# An antibody Fv against a Hyphomicrobiales acetyltransferase

A tryptophan on a helix is the landmark of this site on an acetyltransferase from Hyphomicrobiales. Nearby lie strands carrying leucines and a histidine, and loops rich in arginine.

Target sequence: MTQTVQHDPSRHRFELAVDGETVFTEYRLTPGVITFLHTLTPPRLRGRGLAAIVVKAALDYARSEKLQVVPACWYVNEYIDTHPEFQDLRVQRAT

Starting Fv: VH: EVQLVQSGAEVKKPGDSLKISCKGSGYSSKYQGIGWVRQKPGKGLEWMGIIISDFDYERYSPSSLGQVSISVDKSISTAYLQWSSLKASDTAMYYCARQEPDTGDSNSGYALHYWGQGTLVTVSS VL: QSVLTQPPSVSAAPGQKVTISCSGSNSNIDDYYISWYQQLPETAPKLLIYEYDKRPSGIPDRFSGSKSGTSATLGITGLQTGDEADYYCGTLDSIEDEWVFGTGTKVTVL

The predicted pose of the binder on its target:
Amino acid sequence: MTQTVQHDPSRHRFELAVDGETVFTEYRLTPGVITFLHTLTPPRLRGRGLAAIVVKAALDYARSEKLQVVPACWYVNEYIDTHPEFQDLRVQRAT
Amino acid sequence: EVQLVQSGAEVKKPGDSLKISCKGSGYSSKYQGIGWVRQKPGKGLEWMGIIISDFDYERYSPSSLGQVSISVDKSISTAYLQWSSLKASDTAMYYCARQEPDTGDSNSGYALHYWGQGTLVTVSS
Amino acid sequence: QSVLTQPPSVSAAPGQKVTISCSGSNSNIDDYYISWYQQLPETAPKLLIYEYDKRPSGIPDRFSGSKSGTSATLGITGLQTGDEADYYCGTLDSIEDEWVFGTGTKVTVL
Repeated sequence: MTQTVQHDPSRHRFELAVDGETVFTEYRLTPGVITFLHTLTPPRLRGRGLAAIVVKAALDYARSEKLQVVPACWYVNEYIDTHPEFQDLRVQRAT
Repeated sequence: EVQLVQSGAEVKKPGDSLKISCKGSGYSSKYQGIGWVRQKPGKGLEWMGIIISDFDYERYSPSSLGQVSISVDKSISTAYLQWSSLKASDTAMYYCARQEPDTGDSNSGYALHYWGQGTLVTVSS
Repeated sequence: QSVLTQPPSVSAAPGQKVTISCSGSNSNIDDYYISWYQQLPETAPKLLIYEYDKRPSGIPDRFSGSKSGTSATLGITGLQTGDEADYYCGTLDSIEDEWVFGTGTKVTVL
């Protein structure tokens, strides 16, 4: 069984299939910006760090595509807050 | 404890402007997703939209897009629902609702854990 | 056409069980968590069930939830007169790209 995060652009999600279930993070694209809307870990798969693997892959993609990130998903937002290497991706707001 | 307290009932005429409020307490500043739900007389619950102020993210249902404005004043923990020109068909009970704050990799499925008491808006000529 | 369809009403005698279905599709119930809300007469809705089958603090275990494929079910056992209310399912929908509520079910205690 492959444990590699897949990018499904037609469904706007990055996903990982484990034990017949899917962990995913879902997004919307606008010019230069990727907005993460939902991250879902099936209850049977929680506590295994799988959402982090999916979100990391999604953020690596955002960097490779030179996209700024709107973390409109609490999980992705907290992931960025706790991983300094991704904080530069967050869309900057006027203060 | 999380509480959502809404402004009082409103009686208005078609064409009037209106801004109703939802003041929250006891929730995290990192995620302040506040949704609005409409219930027309004798009808079911209808989603209107959500705002997440930390990310300048707003989303409206198709029936609400261009008809209302959702906003937040973070300094006083208050969300607003605003019309520039009310219609008789806007007569309804309006609830604000809030999602649970994050808890690790748990996702509550964006369930609406906390609800305001509702604001009745009556629009009649 | 509502995205989430519920029966308009169900009824039973006190002490009996009722079930309320919520029929959706692969764009909602199949992929996303479903939750259930109780609206007692002239009150705000209250969360009864989230993540398919979990109860928030203060909700008695006679309320239960389940999911099968694109359908979800709310169960109420030991029916009491205080359970007379409208019940709504709710979830995200990827086609509507937003939250949606079910059509609502009125529970009547005979």

Nothing here is measured in a lab: the structures and the effect of every change are computed predictions. Numbering is sequential along each chain, not an antibody scheme. Binder residues carry VH or VL, and unlabelled residues, such as that tryptophan, W74, are the target's. Each trial is built on the best design so far and compared with it.

## The strand around H38 and its borders

Trial 1 is VH G33->I/VH D105->E/VH Y110->W/VL L92->W. VH G33 has no steady partner, while VH D105 lies against Y75 and hydrogen-bonds to the G47 backbone. VH Y110 and VL L92 both rest on H38, the tyrosine also bonding to the L37 backbone.

The set is predicted to improve affinity and becomes the best design so far. Both tryptophans meet H38, with VL W92 adding a hydrogen bond and VH W110 keeping the one to L37. VH E105 retains only Y75, VH I33 finds no partner, and backbone bonds from CDR-H2 to R93 disappear. Broader rings around the histidine may outweigh those losses, though no change is isolated.

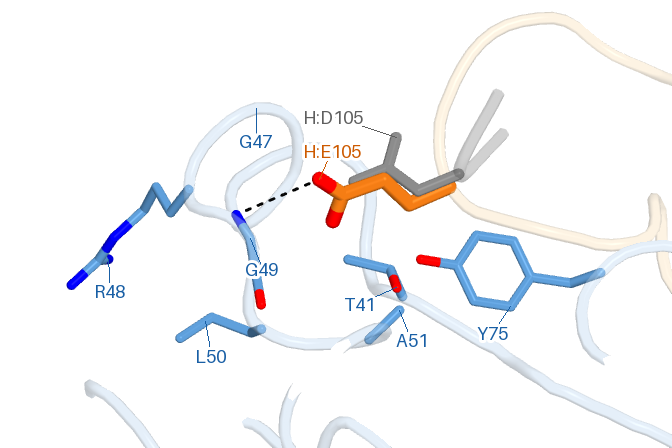
VH D105->E near target G47 and Y75, with the old side chain gray, the new one orange and target residues blue. Dashes in these pictures mark polar contacts in a single prediction; only those that persist from model to model count as bonds in the text.

Trial 2 tries VH R59->W/VH N107->R. VH R59 has no steady contact, and VH N107 only grazes L37, T39, C73 and W74.

The computed verdict is stabilizing, and both changes are carried forward. VH W59 settles against R28 and L37, and VH D54 and framework VH K74 gain backbone bonds to A94. VH R107 sits near the like-charged R46, so the tryptophan, well suited to lying along an arginine and a leucine, is the likelier contributor.

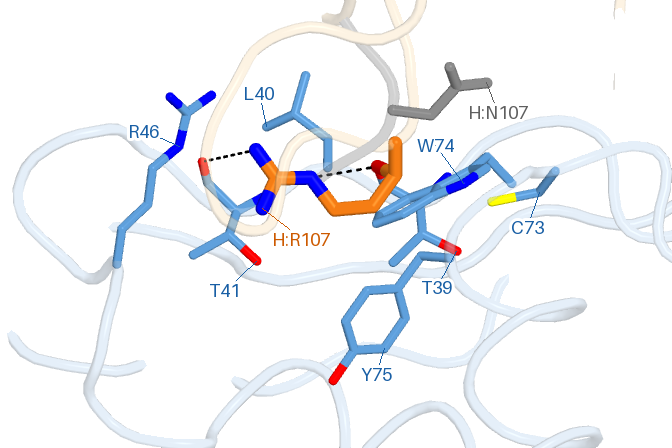
VH N107->R with target T39, R46, W74 and Y75.

Trial 3 makes one change, VH Y57->R, replacing a ring that touches T35, V70 and A72.

Predicted affinity rises, and the arginine stays. It touches only V70 and forms no salt bridge, so its own contacts do not explain the gain. VH W110 acquires a bond to the A72 backbone, and perhaps removing the ring lets its neighbours seat better.

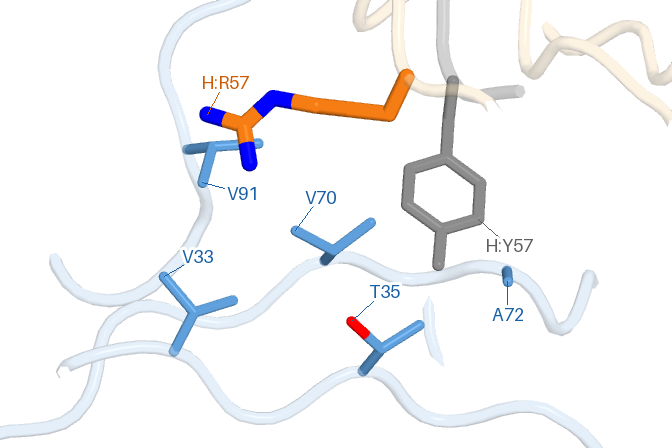
VH Y57->R with target T35, V70, A72 and V91.

## CDR1 and CDR3 along the site

Trial 4 is VH Y31->H/VL Y32->F. VH Y31 hydrogen-bonds to the backbone of P71 and C73 and leans on W74 and N77. VL Y32 covers F24, E26 and H38 and hydrogen-bonds to E26.

This pair is predicted to weaken affinity greatly and is dropped. VH H31 keeps only W74, while VL F32 keeps its packing but cannot bond to E26. Backbone bonds from VH W110 to A72 and VL Y33 to T41 also go. Losing the tyrosine hydroxyls probably matters, though the blame cannot be divided.

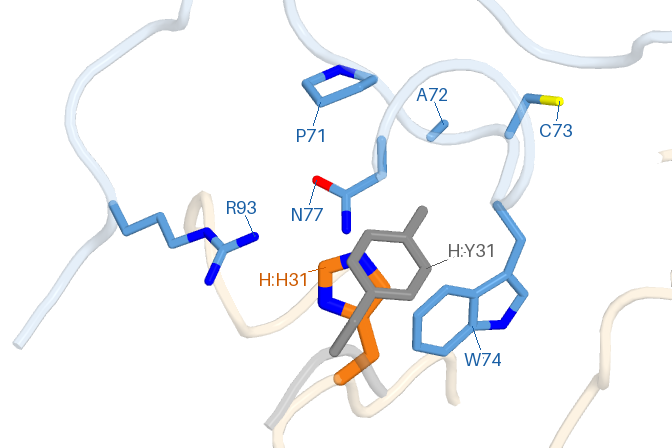
VH Y31->H with target P71, C73, W74 and N77.

Trial 5 tests VH S106->D/VL S94->H. The VH serine has no steady contact, and the VL serine just brushes E26 and R28.

The pair is about neutral for predicted binding and is not kept. VH D106 skims T39, T41 and Y75, and VL H94 skims R11, E26 and R28. Both seem too peripheral to add much.

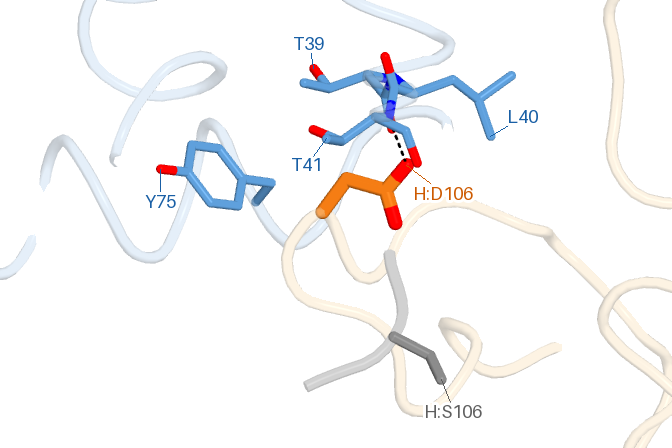
VH S106->D near target T39, T41 and Y75, with the old binder laid onto the new pose.

## CDR-H2 and the light-chain loops

Trial 6 combines VH F55->M/VH W59->I/VH E105->T/VL Y32->D. VH F55 nestles among P71, R90, V91 and R93, and VH W59 covers R28 and L37. VH E105 grazes R46, and VL Y32 holds F24, E26 and H38.

Predicted affinity falls sharply, and the set is discarded. The complex is too uncertain to read new contacts from. Stripping out three aromatic rings plausibly costs too much packing, and an aspartate beside E26 could add repulsion.

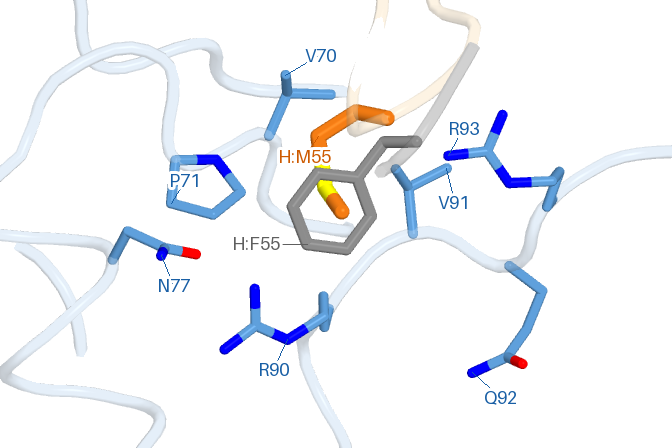
VH F55->M with target P71, R90, V91 and R93.

Trial 7 is VH F55->L/VL S94->H, taking the phenylalanine from its P71, R90, V91 and R93 pocket and the serine from the fringe of E26 and R28.

The prediction is weaker affinity, so neither is kept. VH L55 touches the same residues and VL H94 remains marginal, but VH Y31 loses its bond to C73. Since that histidine also appears in the neutral trial 5, suspicion falls on the leucine, which may fill the pocket less well than a flat ring.

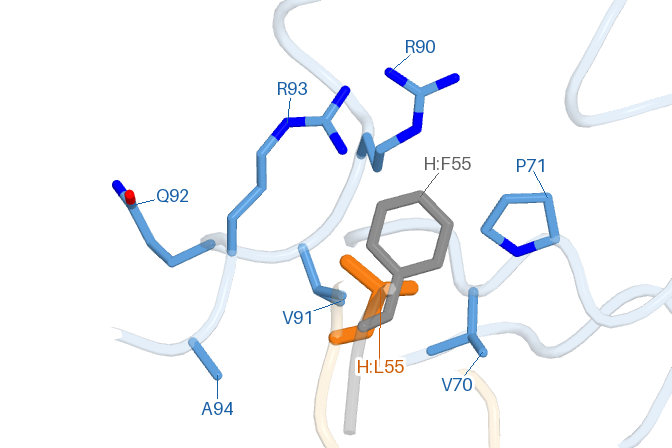
VH F55->L with target P71, R90, V91 and R93.

Trial 8 makes VH W59->D/VL W92->Q. The first tryptophan lies on R28 and L37, and the second touches and hydrogen-bonds to H38.

The pair is computed to be strongly destabilizing and is set aside. VH D59 forms a salt bridge with R28, but VL Q92 hardly reaches E26 and H38. The pose shifts, and VH Y31 loses its hold on P71, C73 and N77. A charge pair apparently cannot replace the seating these two rings provide.

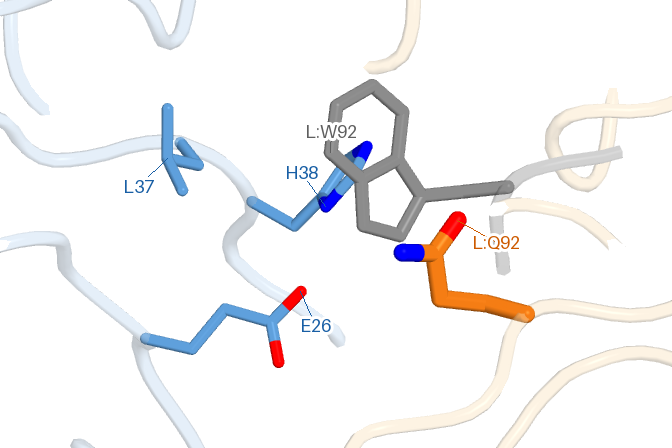
VL W92->Q with target E26, L37 and H38.

Trial 9 is VH F55->H/VL S94->N, again replacing the ring among P71, R90, V91 and R93 and the serine near E26 and R28.

Predicted affinity falls, and the best design so far stands. Both new residues keep their predecessors' partners, so the contacts offer no explanation. Alongside the leucine result, this suggests the pocket prefers a side chain both aromatic and nonpolar.

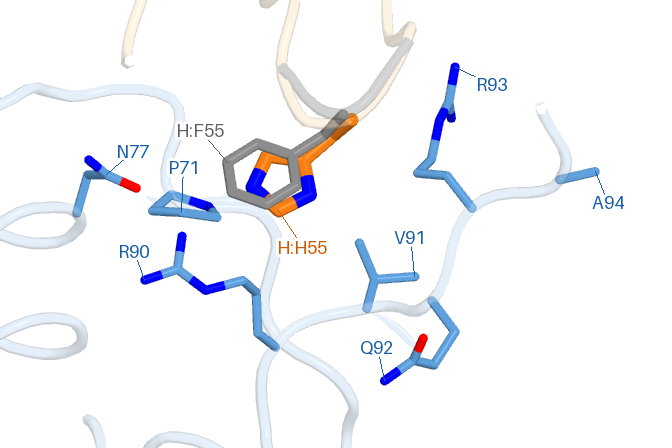
VH F55->H with target P71, R90, V91 and R93.

## The helix at W74 and the C-terminal tail

Trial 10 tries VH P101->F/VH R107->N, the second change restoring the starting residue. The proline rests on W74 and the arginine on Y75.

Affinity is predicted to improve, making this the best design so far. VH F101 has no steady contact and VH N107 only brushes T39 and Y75. VH Y31 gains packing with C73, while VL W92 loses its hydrogen bond to H38. These contacts do not account for the gain, which might come from a relaxed CDR-H3 or less positive charge near R46.

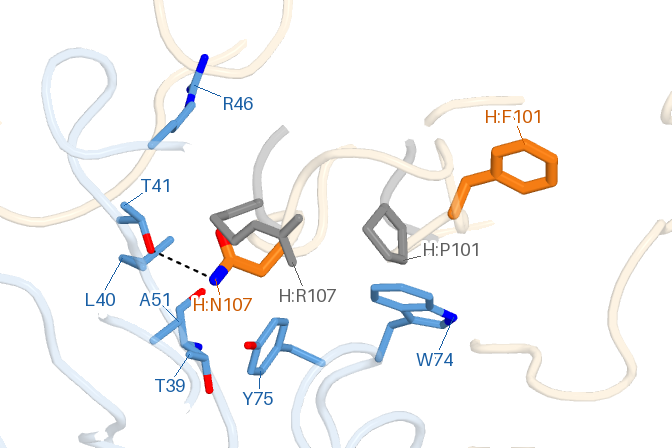
VH R107->N and VH P101->F with target T39, R46, W74 and Y75.

Trial 11 is VH Y31->S/VH W59->L/VL Y32->G/VL S94->T. VH Y31 spans P71, C73, W74 and N77, and VH W59 covers R28 and L37. VL Y32 now bonds to R13 and E26 while touching F24, H38 and L40, and VL S94 grazes E26 and R28.

The set is heavily destabilizing in the prediction and is dropped. VH S31 and VL G32 have no steady partners, VH L59 keeps only R28, and VL T94 meets E26. The small residues presumably leave gaps that scattered new contacts cannot make up for.

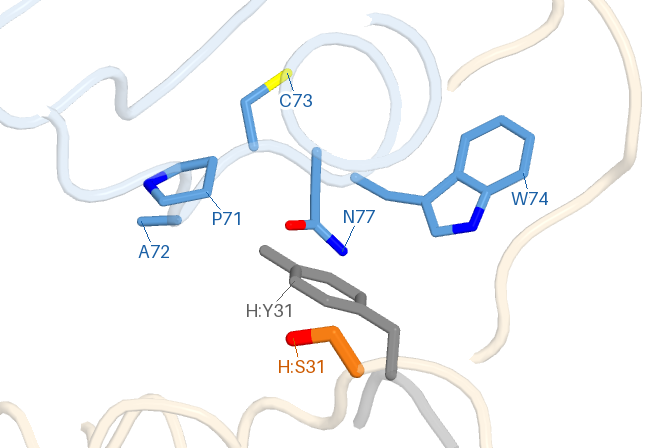
VH Y31->S with target P71, C73, W74 and N77.

Trial 12 tests VH D54->E/VL E98->M. The aspartate lies against R93, forms a salt bridge with it and shares a backbone-to-backbone bond with A94. VL E98 has no steady contact.

Predicted affinity stays about where it was, and the pair is not adopted. VH E54 preserves all those interactions, and VL M98 stays out of contact. R93 appears to accept either acid.

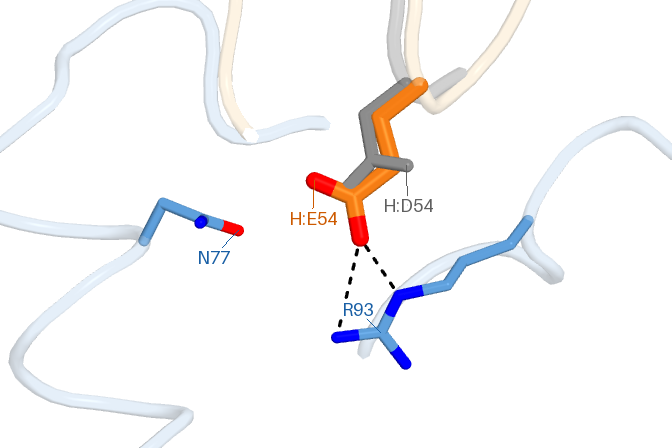
VH D54->E with target N77 and R93.

Trial 13 combines VH I52->F/VH F55->I/VH D102->F/VH N107->H. VH I52 touches A72, and VH F55 fills its pocket, which now includes N77. VH D102 rests on W74, and VH N107 skims T39 and Y75.

The set is expected to weaken affinity severely and is discarded. VH F52 still meets A72, VH F102 makes a backbone bond with W74, and VH H107 touches Y75. VH I55, however, leaves the pocket for V70, and VH Y31 lets go of C73. The vacated pocket is a likely cause, though not an isolated one.

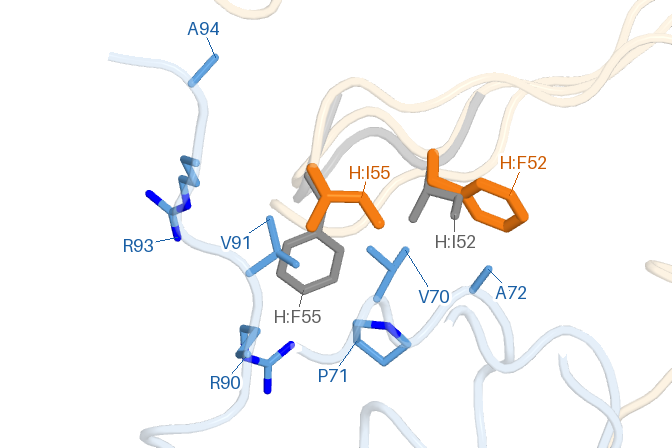
VH F55->I and VH I52->F with target V70, P71, A72, V91 and R93.

Trial 14 is VH Y31->F/VH D54->I/VL Y32->G/VL Y52->F. In order, the old residues engage the P71 to N77 stretch, R93 and A94, the patch around E26, and P43.

The computed verdict is strongly destabilizing, and nothing is kept. No reliable arrangement of the complex emerges. Hydrogen bonds from both chains and the R93 salt bridge are presumably lost together, so individual costs cannot be separated.

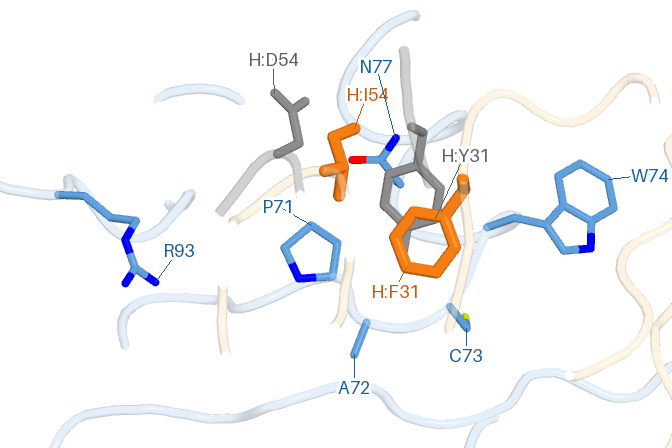
VH Y31->F and VH D54->I with target P71, C73, W74 and R93.

Trial 15 makes only VH D54->Y, replacing the acid that pairs with R93 and bonds to the A94 backbone.

Predicted affinity drops steeply, and the aspartate stays. The tyrosine still lies against R93, but the salt bridge and the A94 bond are gone. Given that glutamate is tolerated, this position seems to need negative charge, which may also hold the tail in place for backbone pairing.

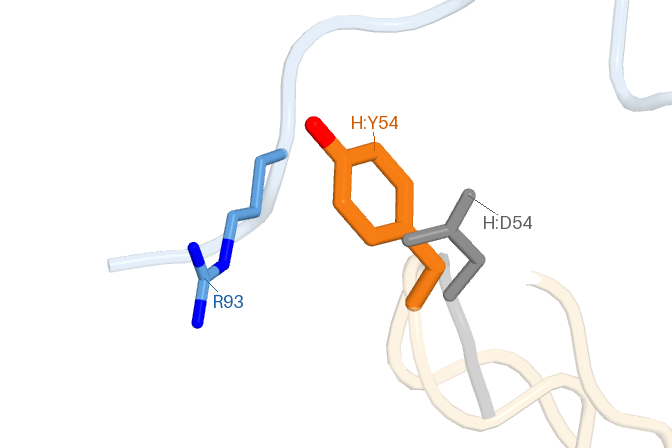
VH D54->Y with target R93.

## CDR1 of both chains

Trial 16 is VH I33->Y/VL Y33->G. The isoleucine just reaches A72, while the tyrosine rests on L40 and bonds to the T41 backbone.

The pair is predicted to weaken affinity greatly and is dropped. The placement is too uncertain to assign contacts. The added ring may crowd A72, the glycine may leave L40 uncovered, or both.

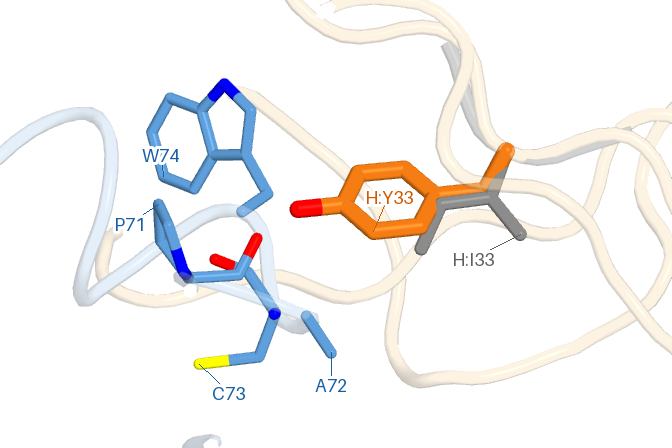
VH I33->Y near target P71, A72, C73 and W74, with the variant laid onto the earlier design's pose.

Trial 17 tries VH Y31->N/VH D54->E/VL D31->E/VL K54->R. VH Y31 bonds to the P71 and C73 backbone, and VH D54 pairs with R93. VL D31 forms salt bridges with R11 and R13 and touches F24, while VL K54 sits near the like-charged R46.

The set is destabilizing for predicted binding and is not kept. VH N31 touches W74 and bonds to N77 and E78, but no longer to the backbone. Both glutamates keep their salt bridges, though VL E31 loses its packing, and VL R54 still faces R46. Even new salt bridges from VH K30 to E78 and D81 do not compensate. The missing tyrosine is the likeliest cause, since every variant lacking it fares worse.

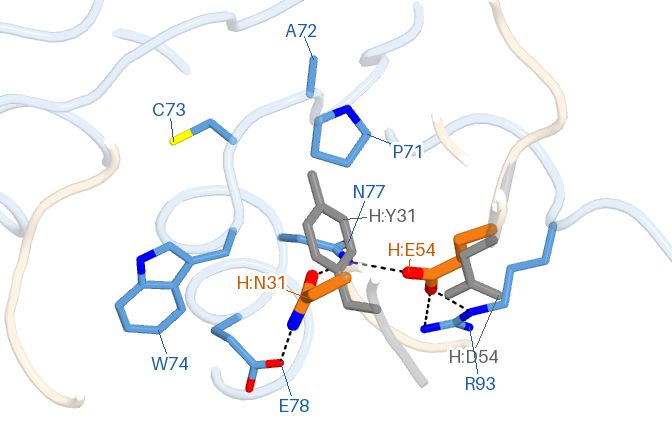
VH Y31->N and VH D54->E with target P71, C73, N77, E78 and R93.

## What the site asks of a binder

The overall best is the design from trial 10, predicted to bind far better than the start and with a confidently modelled interface. It carries VH G33->I/VH Y57->R/VH R59->W/VH P101->F/VH D105->E/VH Y110->W/VL L92->W.

Final Fv: VH: EVQLVQSGAEVKKPGDSLKISCKGSGYSSKYQIIGWVRQKPGKGLEWMGIIISDFDREWYSPSSLGQVSISVDKSISTAYLQWSSLKASDTAMYYCARQEFDTGESNSGWALHYWGQGTLVTVSS VL: QSVLTQPPSVSAAPGQKVTISCSGSNSNIDDYYISWYQQLPETAPKLLIYEYDKRPSGIPDRFSGSKSGTSATLGITGLQTGDEADYYCGTWDSIEDEWVFGTGTKVTVL

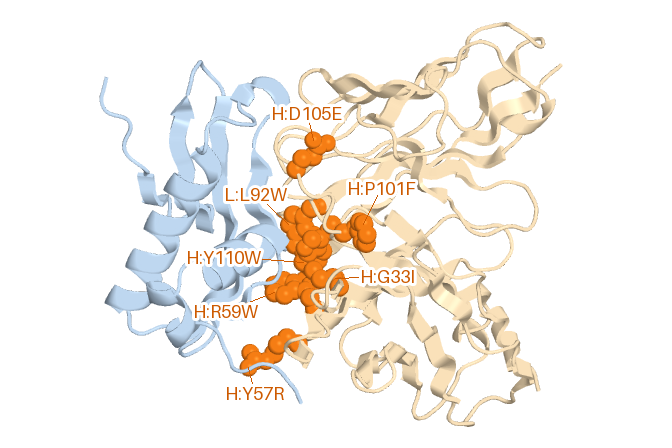
The whole final complex, with the target pale blue, the binder pale orange and side chains that differ from the start as orange spheres.

The predictions favor large aromatic side chains across the middle of the site: tryptophans at VH 59, VH 110 and VL 92 over R28, L37 and H38, and phenylalanine at VH 55 between P71 and the tail. They favor tyrosines that both pack and hydrogen-bond, at VH 31 by W74, VL 32 by E26 and VL 33 by L40. Most of this evidence comes from grouped changes.

Single changes support arginine over tyrosine at VH 57 and an acid at VH 54 facing R93. Acids at VL 31, VL 51 and VL 97 meet the target's other arginines in the model, while VH 106, VL 94 and VL 98 look like places with little to gain. The predictions argue against shrinking the central rings, trading them for charge pairs, removing the bonding tyrosine hydroxyls, or leaving R93 without its acid.